# A minibinder against a cold-shock protein from Breoghania

A phenylalanine, set among small hydrophobic residues on a β-strand, is the most distinctive feature of this site. The target is a putative cold-shock DNA-binding protein from Breoghania, and the binder is a helical protein of 94 residues.

Target sequence: MENGNVKWFDPRKGFGFIEPDHGGSDVFVHMNAVKAAGLNLLKEGQVVFYELVHAGDRNEARDLAVV

Starting design: SEEERLRRLARRVEASLPRMERRLERYRRIKAGEIEEEEEEEEEGGEVASEATVRFIRRTLRVLIDFFREQGHAFDELIRELEELLRFAEELLQ

In silico complex, binder last:
């Protein structure tokens, strides 16, 4: 389980990015993961916990818990 | 340092607990019939008191408790606060 902050999320585009707390590349997050967590959007700066999942050619955040 | 990161994270988590508690208490009152569920427009960051919200809070609290327990005993007081809210959320969901 990783943690980070929401860098930005665009509910109209249906995706955004998380800035990992320990550094490294930003992590992609899709609206599907947000909806699965029971939310309609993420707000810039929110603390988020997530599982880093390797999907295709990128890493992506899933199983979100948002503070 | 890693300790400084964890301390900042803990402060941010602690700051969020009053909002979580207010959402749980509002749901309790609606479920108990003490107030009527208001029709709320879905807005960014709006406060909604639904069963889905309580399930989300319960899951978030479980994740937070597990995370801070892994850091040893430095955050035992925060964990006790999280556990108290978790018990509240679990009671509401039965």
């Amino acid at each position: 389980m990783e943690n980070g902050n929401v860098k930005w999320f665009d509910p109209r585009k249906g995706f955004g990015f998380i800035e990992p707390d320990h550094g490294g590349s930003d992590v992609f997050v899709h609206m599907n993961a947000v909806k699965a967590a029971g939310l309609n959007l993420l707000k810039e700066g929110q603390v988020v916990f997530y599982e880093l999942v390797h999907a295709g050619d990128r890493n992506e955040a899933r199983d979100l818990a948002v503070v | 340092s890693e300790e400084e990161r964890l301390r900042r994270l803990a402060r941010r988590v602690e700051a969020s607990l009053p909002r979580m508690e207010r959402r749980l208490e509002r749901y309790r009152r609606i479920k108990a019939g003490e107030i009527e569920e208001e029709e709320e427009e879905e807005e960014e960051g709006g406060e909604v008191a639904s069963e889905a919200t309580v399930r989300f809070i319960r899951r978030t609290l479980r994740v937070l408790i597990d995370f801070f327990r892994e850091q040893g005993h430095a955050f035992d007081e925060l964990i006790r606060e999280l556990e108290e809210l978790l018990r509240f959320a679990e009671e509401l969901l039965q």

All structures and effects described here come from computation, not from experiment.

At the start, binder residues L9, V63, L64 and F67 surround that phenylalanine, target F49. The binder's first helix also reaches target N5, D21 and H22, while its second helix runs toward the target's C-terminal residues. Each variant is built on the best design so far and compared with it.

## The surface around target F49

F67I changes a second-helix residue that rests against target F49. The variant is predicted to lose a great deal of affinity, and the starting design is kept. No reliable binding pose emerges. Isoleucine is hydrophobic too, but it is shorter and lacks a flat ring, so the likely loss is an aromatic contact with F49.

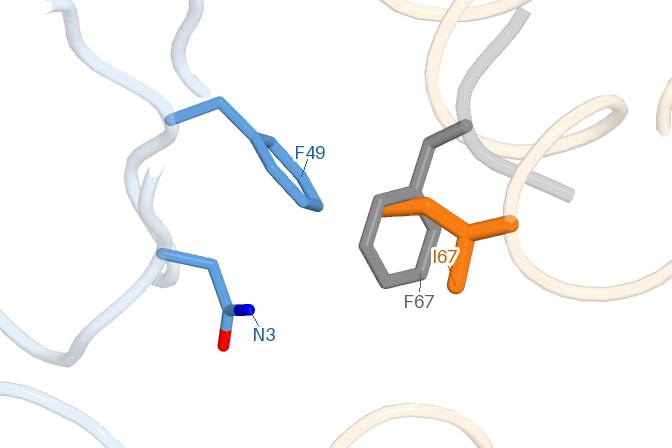
F67I near target N3 and F49, with the old side chain in gray, the new one in orange and target residues in blue. Dashes in these pictures mark polar contacts in a single prediction; a bond that most other predictions lack is treated as absent in the text.

V13I+L64H changes binder V13, which has no consistent target contact, and L64, which lies against target F49 and V67. The pair underperforms the starting design in the prediction and is dropped. Its placement on the target is uncertain. A polar histidine may suit this hydrophobic patch poorly, but the effects of the two changes cannot be separated.

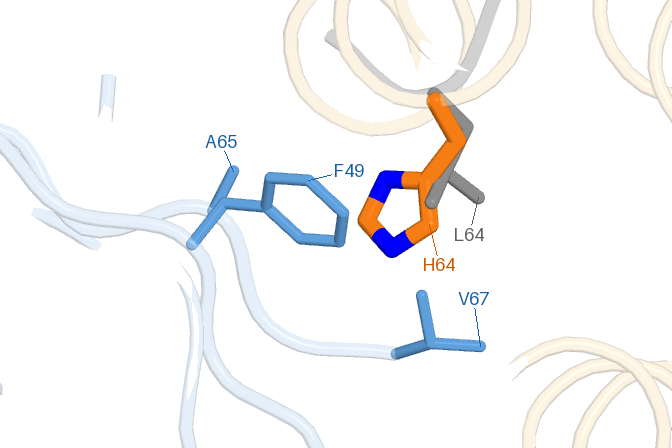
L64H with target F49, A65 and V67.

E2P alters the beginning of the first helix, where the glutamate makes no lasting contact with the target. This variant is expected to bind on par with the starting design, which stays in place. The proline makes no lasting contact either, although the pose shifts and binder F56 meets target A37. Proline is often tolerated at the start of a helix, where its missing backbone NH costs little.

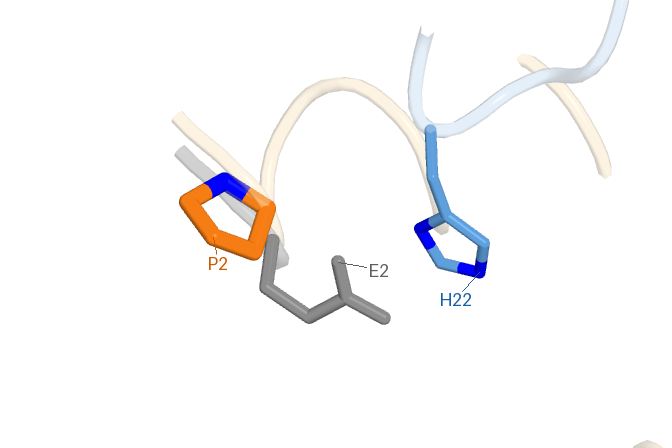
E2P with target H22.

L64F, applied alone, puts a ring in place of the leucine that touches target F49 and V67. It yields a looser binder in the model and is set aside. The complex has no dependable pose. Phenylalanine is still hydrophobic, which suggests that size or shape also matters here.

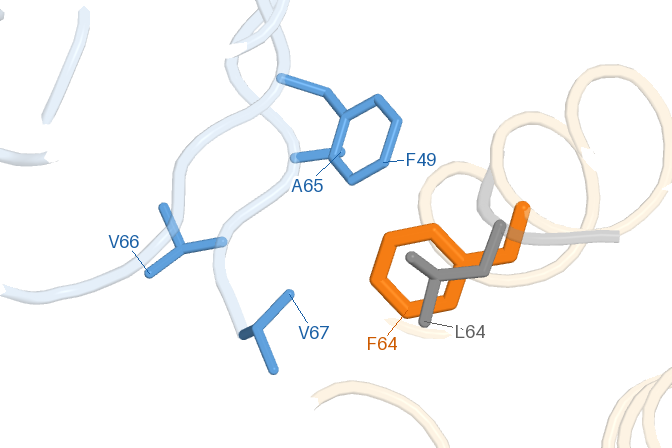
L64F with target F49, A65, V66 and V67.

L64W places a larger ring system at the same contact with target F49 and V67. The variant is expected to lose affinity, so leucine stays. Again the binder cannot be placed with confidence. A compact, branched side chain probably fits between these two target residues better than a broad, rigid one.

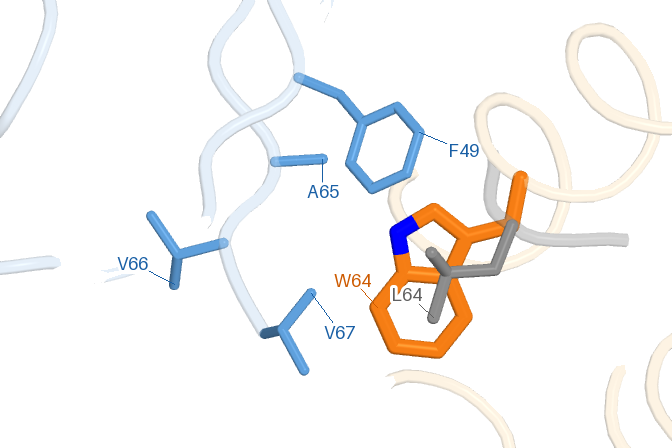
L64W with target F49, A65, V66 and V67.

V63W changes the neighboring binder valine, which nestles against target M1, F49 and A65. Its computed standing is below that of the starting design, and it is not kept. No trustworthy pose is found. With target residues on several sides, there may be too little room for an indole ring.

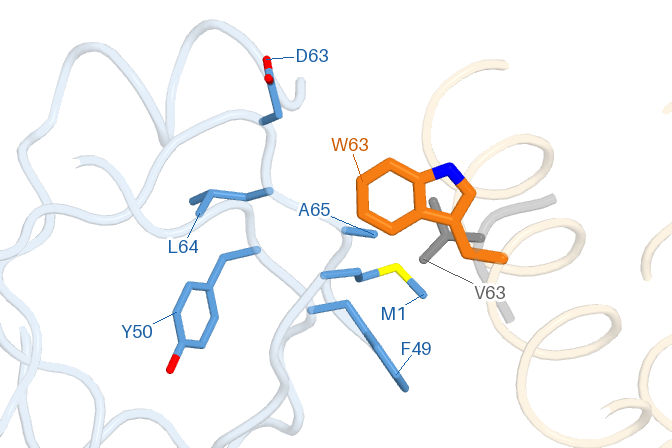
V63W with target M1, F49, Y50, D63, L64 and A65.

## The first helix and the strand contacts

R5Y replaces a binder arginine that hydrogen-bonds to the backbone of target D21 and leans on H22. The variant is predicted to bind more weakly than the starting design, and arginine is retained. The pose is unresolved. Tyrosine can donate a hydrogen bond, but it may lack the flexibility or positive charge that suits this polar loop.

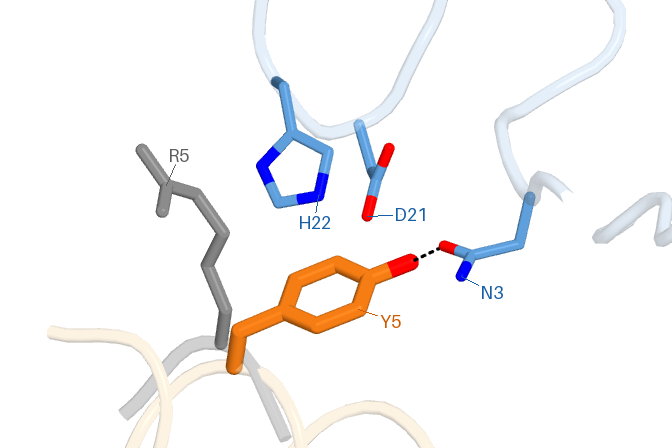
R5Y with target N3, D21 and H22.

R5M changes the same arginine beside target D21 and H22. It yields a looser predicted binder and is also discarded. No clear pose results. Methionine is long and flexible, yet cannot donate a hydrogen bond. Taken with the tyrosine result, this points to arginine's charged, hydrogen-bonding tip as the useful feature.

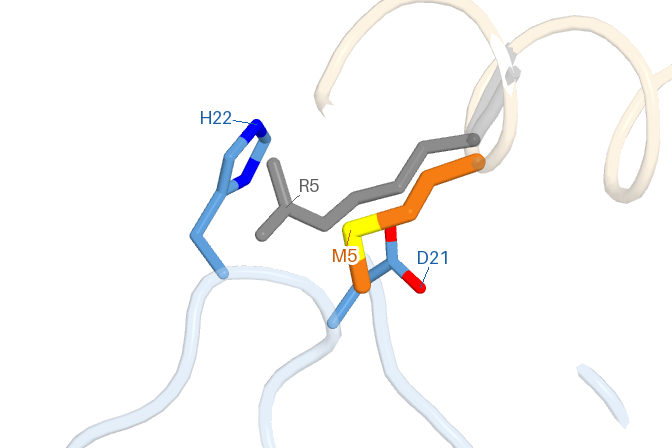
R5M with target D21 and H22, the variant laid onto the earlier design's pose.

L9E+S16N changes binder L9, which contacts target F49, and S16, which only grazes target V67. The variant is predicted to lose much affinity, and neither change is kept. The model settles on no convincing pose. Burying a carboxylate against F49, near the acidic target D21, is a plausible cause, though S16N may contribute.

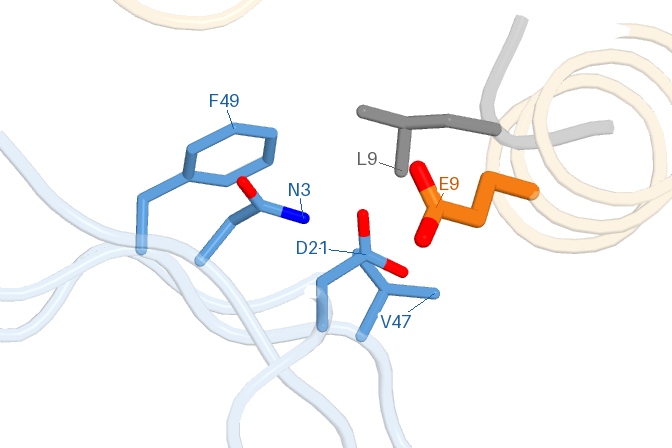
L9E with target N3, D21, V47 and F49.

L64K brings a positive charge to the second-helix position that touches target F49 and V67. It underperforms the starting design in the calculation and is dropped. Its pose, too, is uncertain. Lysine would probably pay a price for shedding water here, and like the rings tried at this position, it lacks leucine's compact aliphatic shape.

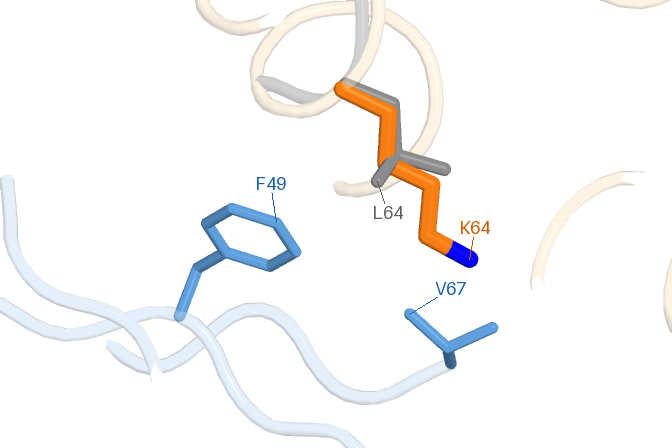
L64K with target F49 and V67, the variant laid onto the earlier design's pose.

## The rim of the site and the target's C-terminal end

R23L changes a first-helix arginine that has no regular contact with the target. The variant is expected to bind far more strongly than the starting design, and it becomes the best design so far. The leucine does not engage the target either. The pose shifts and binder F56 gains a contact with target A37, but E2P produced that contact without a benefit, so the contacts do not explain this result. Leucine might instead stabilize the binder's own fold.

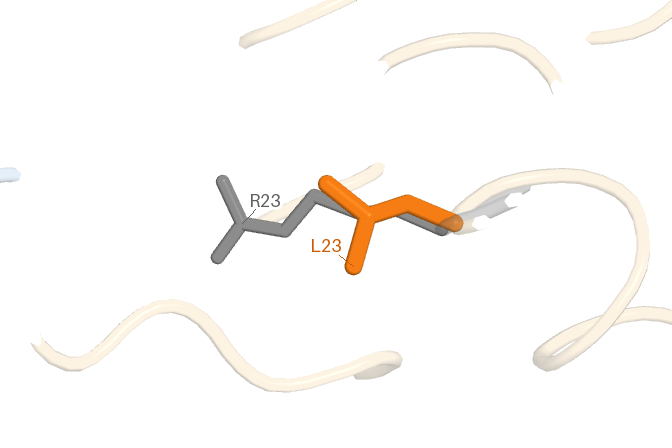
R23L, with no target residue close enough to be drawn.

R59F replaces a second-helix arginine that hydrogen-bonds to the backbone of target D63 and L64. Applied to the R23L design, it yields a tighter predicted binder and is carried forward. The ring gives up those hydrogen bonds and rests on target A65. Exposed hydrogen bonds compete with water, so covering the small hydrophobic alanine may be worth more.

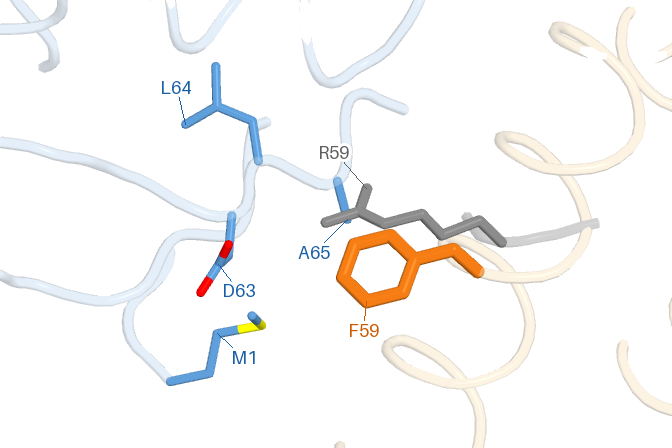
R59F with target M1, D63, L64 and A65.

S16A+F56R changes binder S16, which now lies against target V67, and F56, which now touches target A37, A65 and V66. The variant is predicted to gain substantial affinity, and both changes join the best design so far. A16 keeps the contact with V67. R56 stretches along target A37, G38 and L39 and hydrogen-bonds to the backbone of V66, while binder R19 loses its hydrogen bond to the backbone of target V67.

Alanine favors helices and suits a nonpolar neighbor. Arginine can pack with its long stem while its tip reaches a backbone oxygen. Either change could account for the gain, since neither is tested alone.

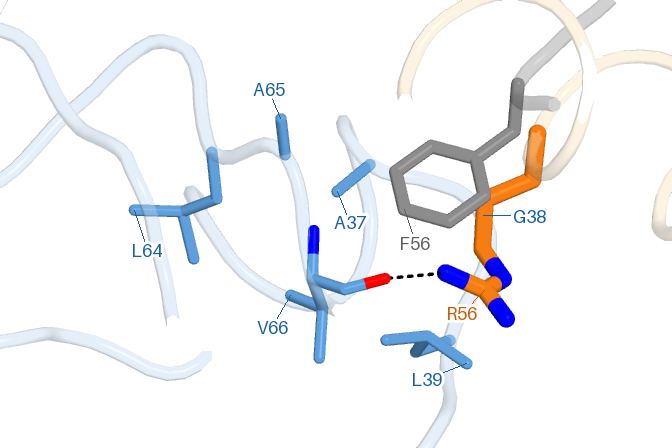
F56R with target A37, G38, L39, L64, A65 and V66.

## The central patch and its borders

V63I adds one methylene to the binder residue that touches target M1, F49 and A65. In the prediction it matches the best design so far, and valine is kept. Isoleucine contacts the same residues. The position seems to accept a slightly larger aliphatic side chain, though not the bulk of tryptophan.

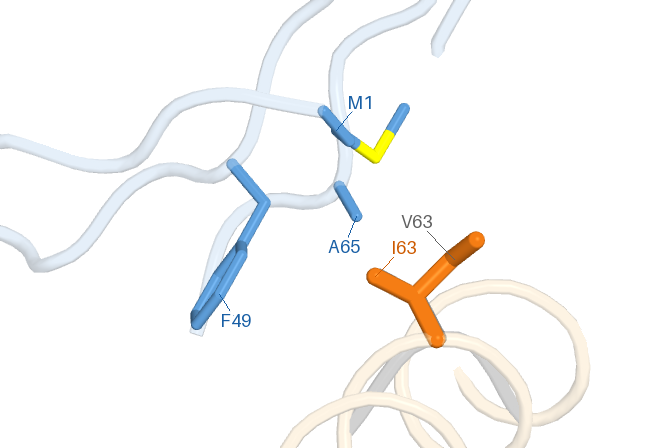
V63I with target M1, F49 and A65.

R12M+M20W changes binder R12, which hydrogen-bonds to target N5 and lies across V47, and M20, which touches target V67. The variant is expected to bind more weakly than the best design so far, and it is set aside. The binder adopts a different pose: M12 meets target M1, F49 and A65, while W20 contacts N3 and F49 and hydrogen-bonds to N3. Losing the bond to N5, or adding bulk beside V67, could each upset the original arrangement.

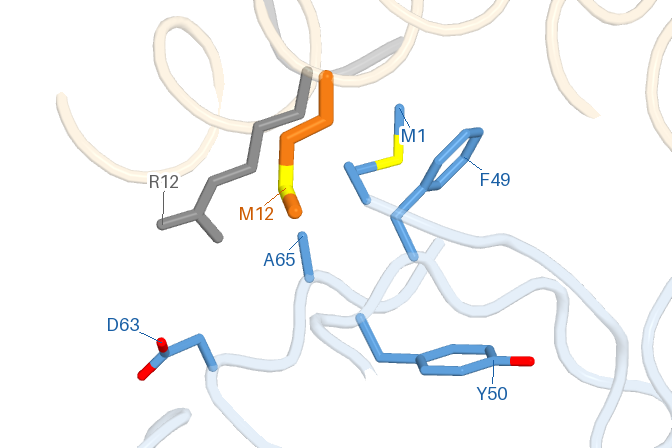
R12M with target M1, F49, Y50, D63 and A65, the old binder laid onto the new pose.

F67Y adds a hydroxyl to the binder ring that rests on target F49. It yields a binder predicted to be equivalent to the best design so far, so phenylalanine stays. Tyrosine keeps the contact with F49. Compared with F67I, this supports the inference that the aromatic ring is what matters.

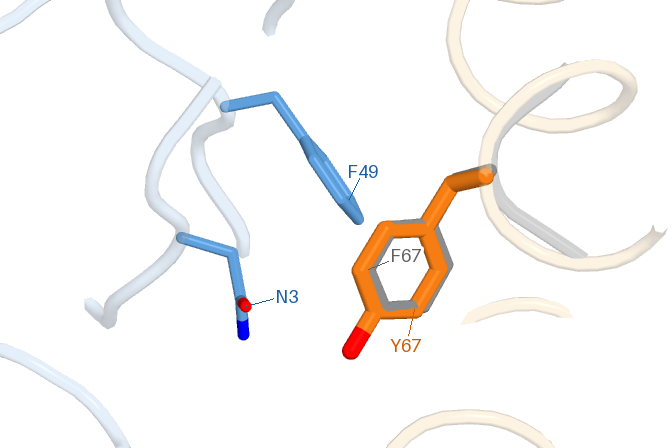
F67Y with target N3 and F49.

## What this target wants from a binder

The best design overall is S16A+R23L+F56R+R59F. It is predicted to bind far better than the starting design, and its interface is modelled with confidence.

Final design: SEEERLRRLARRVEAALPRMERLLERYRRIKAGEIEEEEEEEEEGGEVASEATVRRIRFTLRVLIDFFREQGHAFDELIRELEELLRFAEELLQ

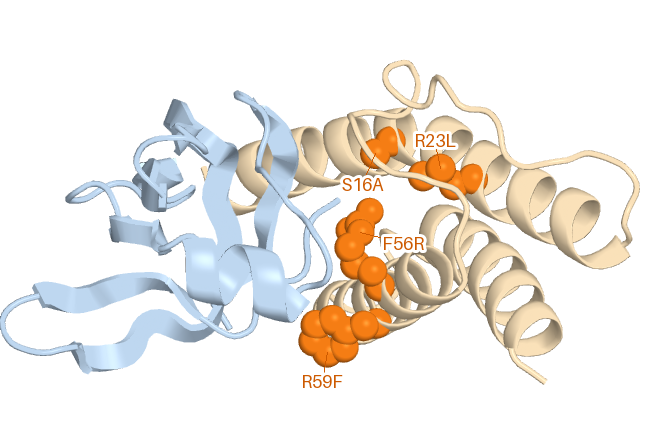
The final complex, with the target in pale blue, the binder in pale orange and side chains that differ from the start as orange spheres.

The predictions favor a closely fitted hydrophobic center around target F49. That means an aromatic ring at binder position 67, leucine at 64, and valine or isoleucine at 63. Beside them, binder F59 covers target A65, and T60 touches A65 and V67 while hydrogen-bonding to the backbone of V66. On the first helix, L9 ends up against target V47, and A16 and M20 against V67.

Around the rim, the predictions favor arginines that both pack and hydrogen-bond: binder R5 at target D21 and H22, R12 at N5 and V47, and R56 between A37–L39 and the V66 backbone. The evidence for positions 9, 12, 16, 20 and 56 comes only from paired changes. Leucine is favored at binder position 23, despite having no steady target contact.

The predictions argue against losing the ring at binder position 67, putting bulky rings at 63 or 64, placing a charge at 64 and probably at 9, and giving up the arginine at 5.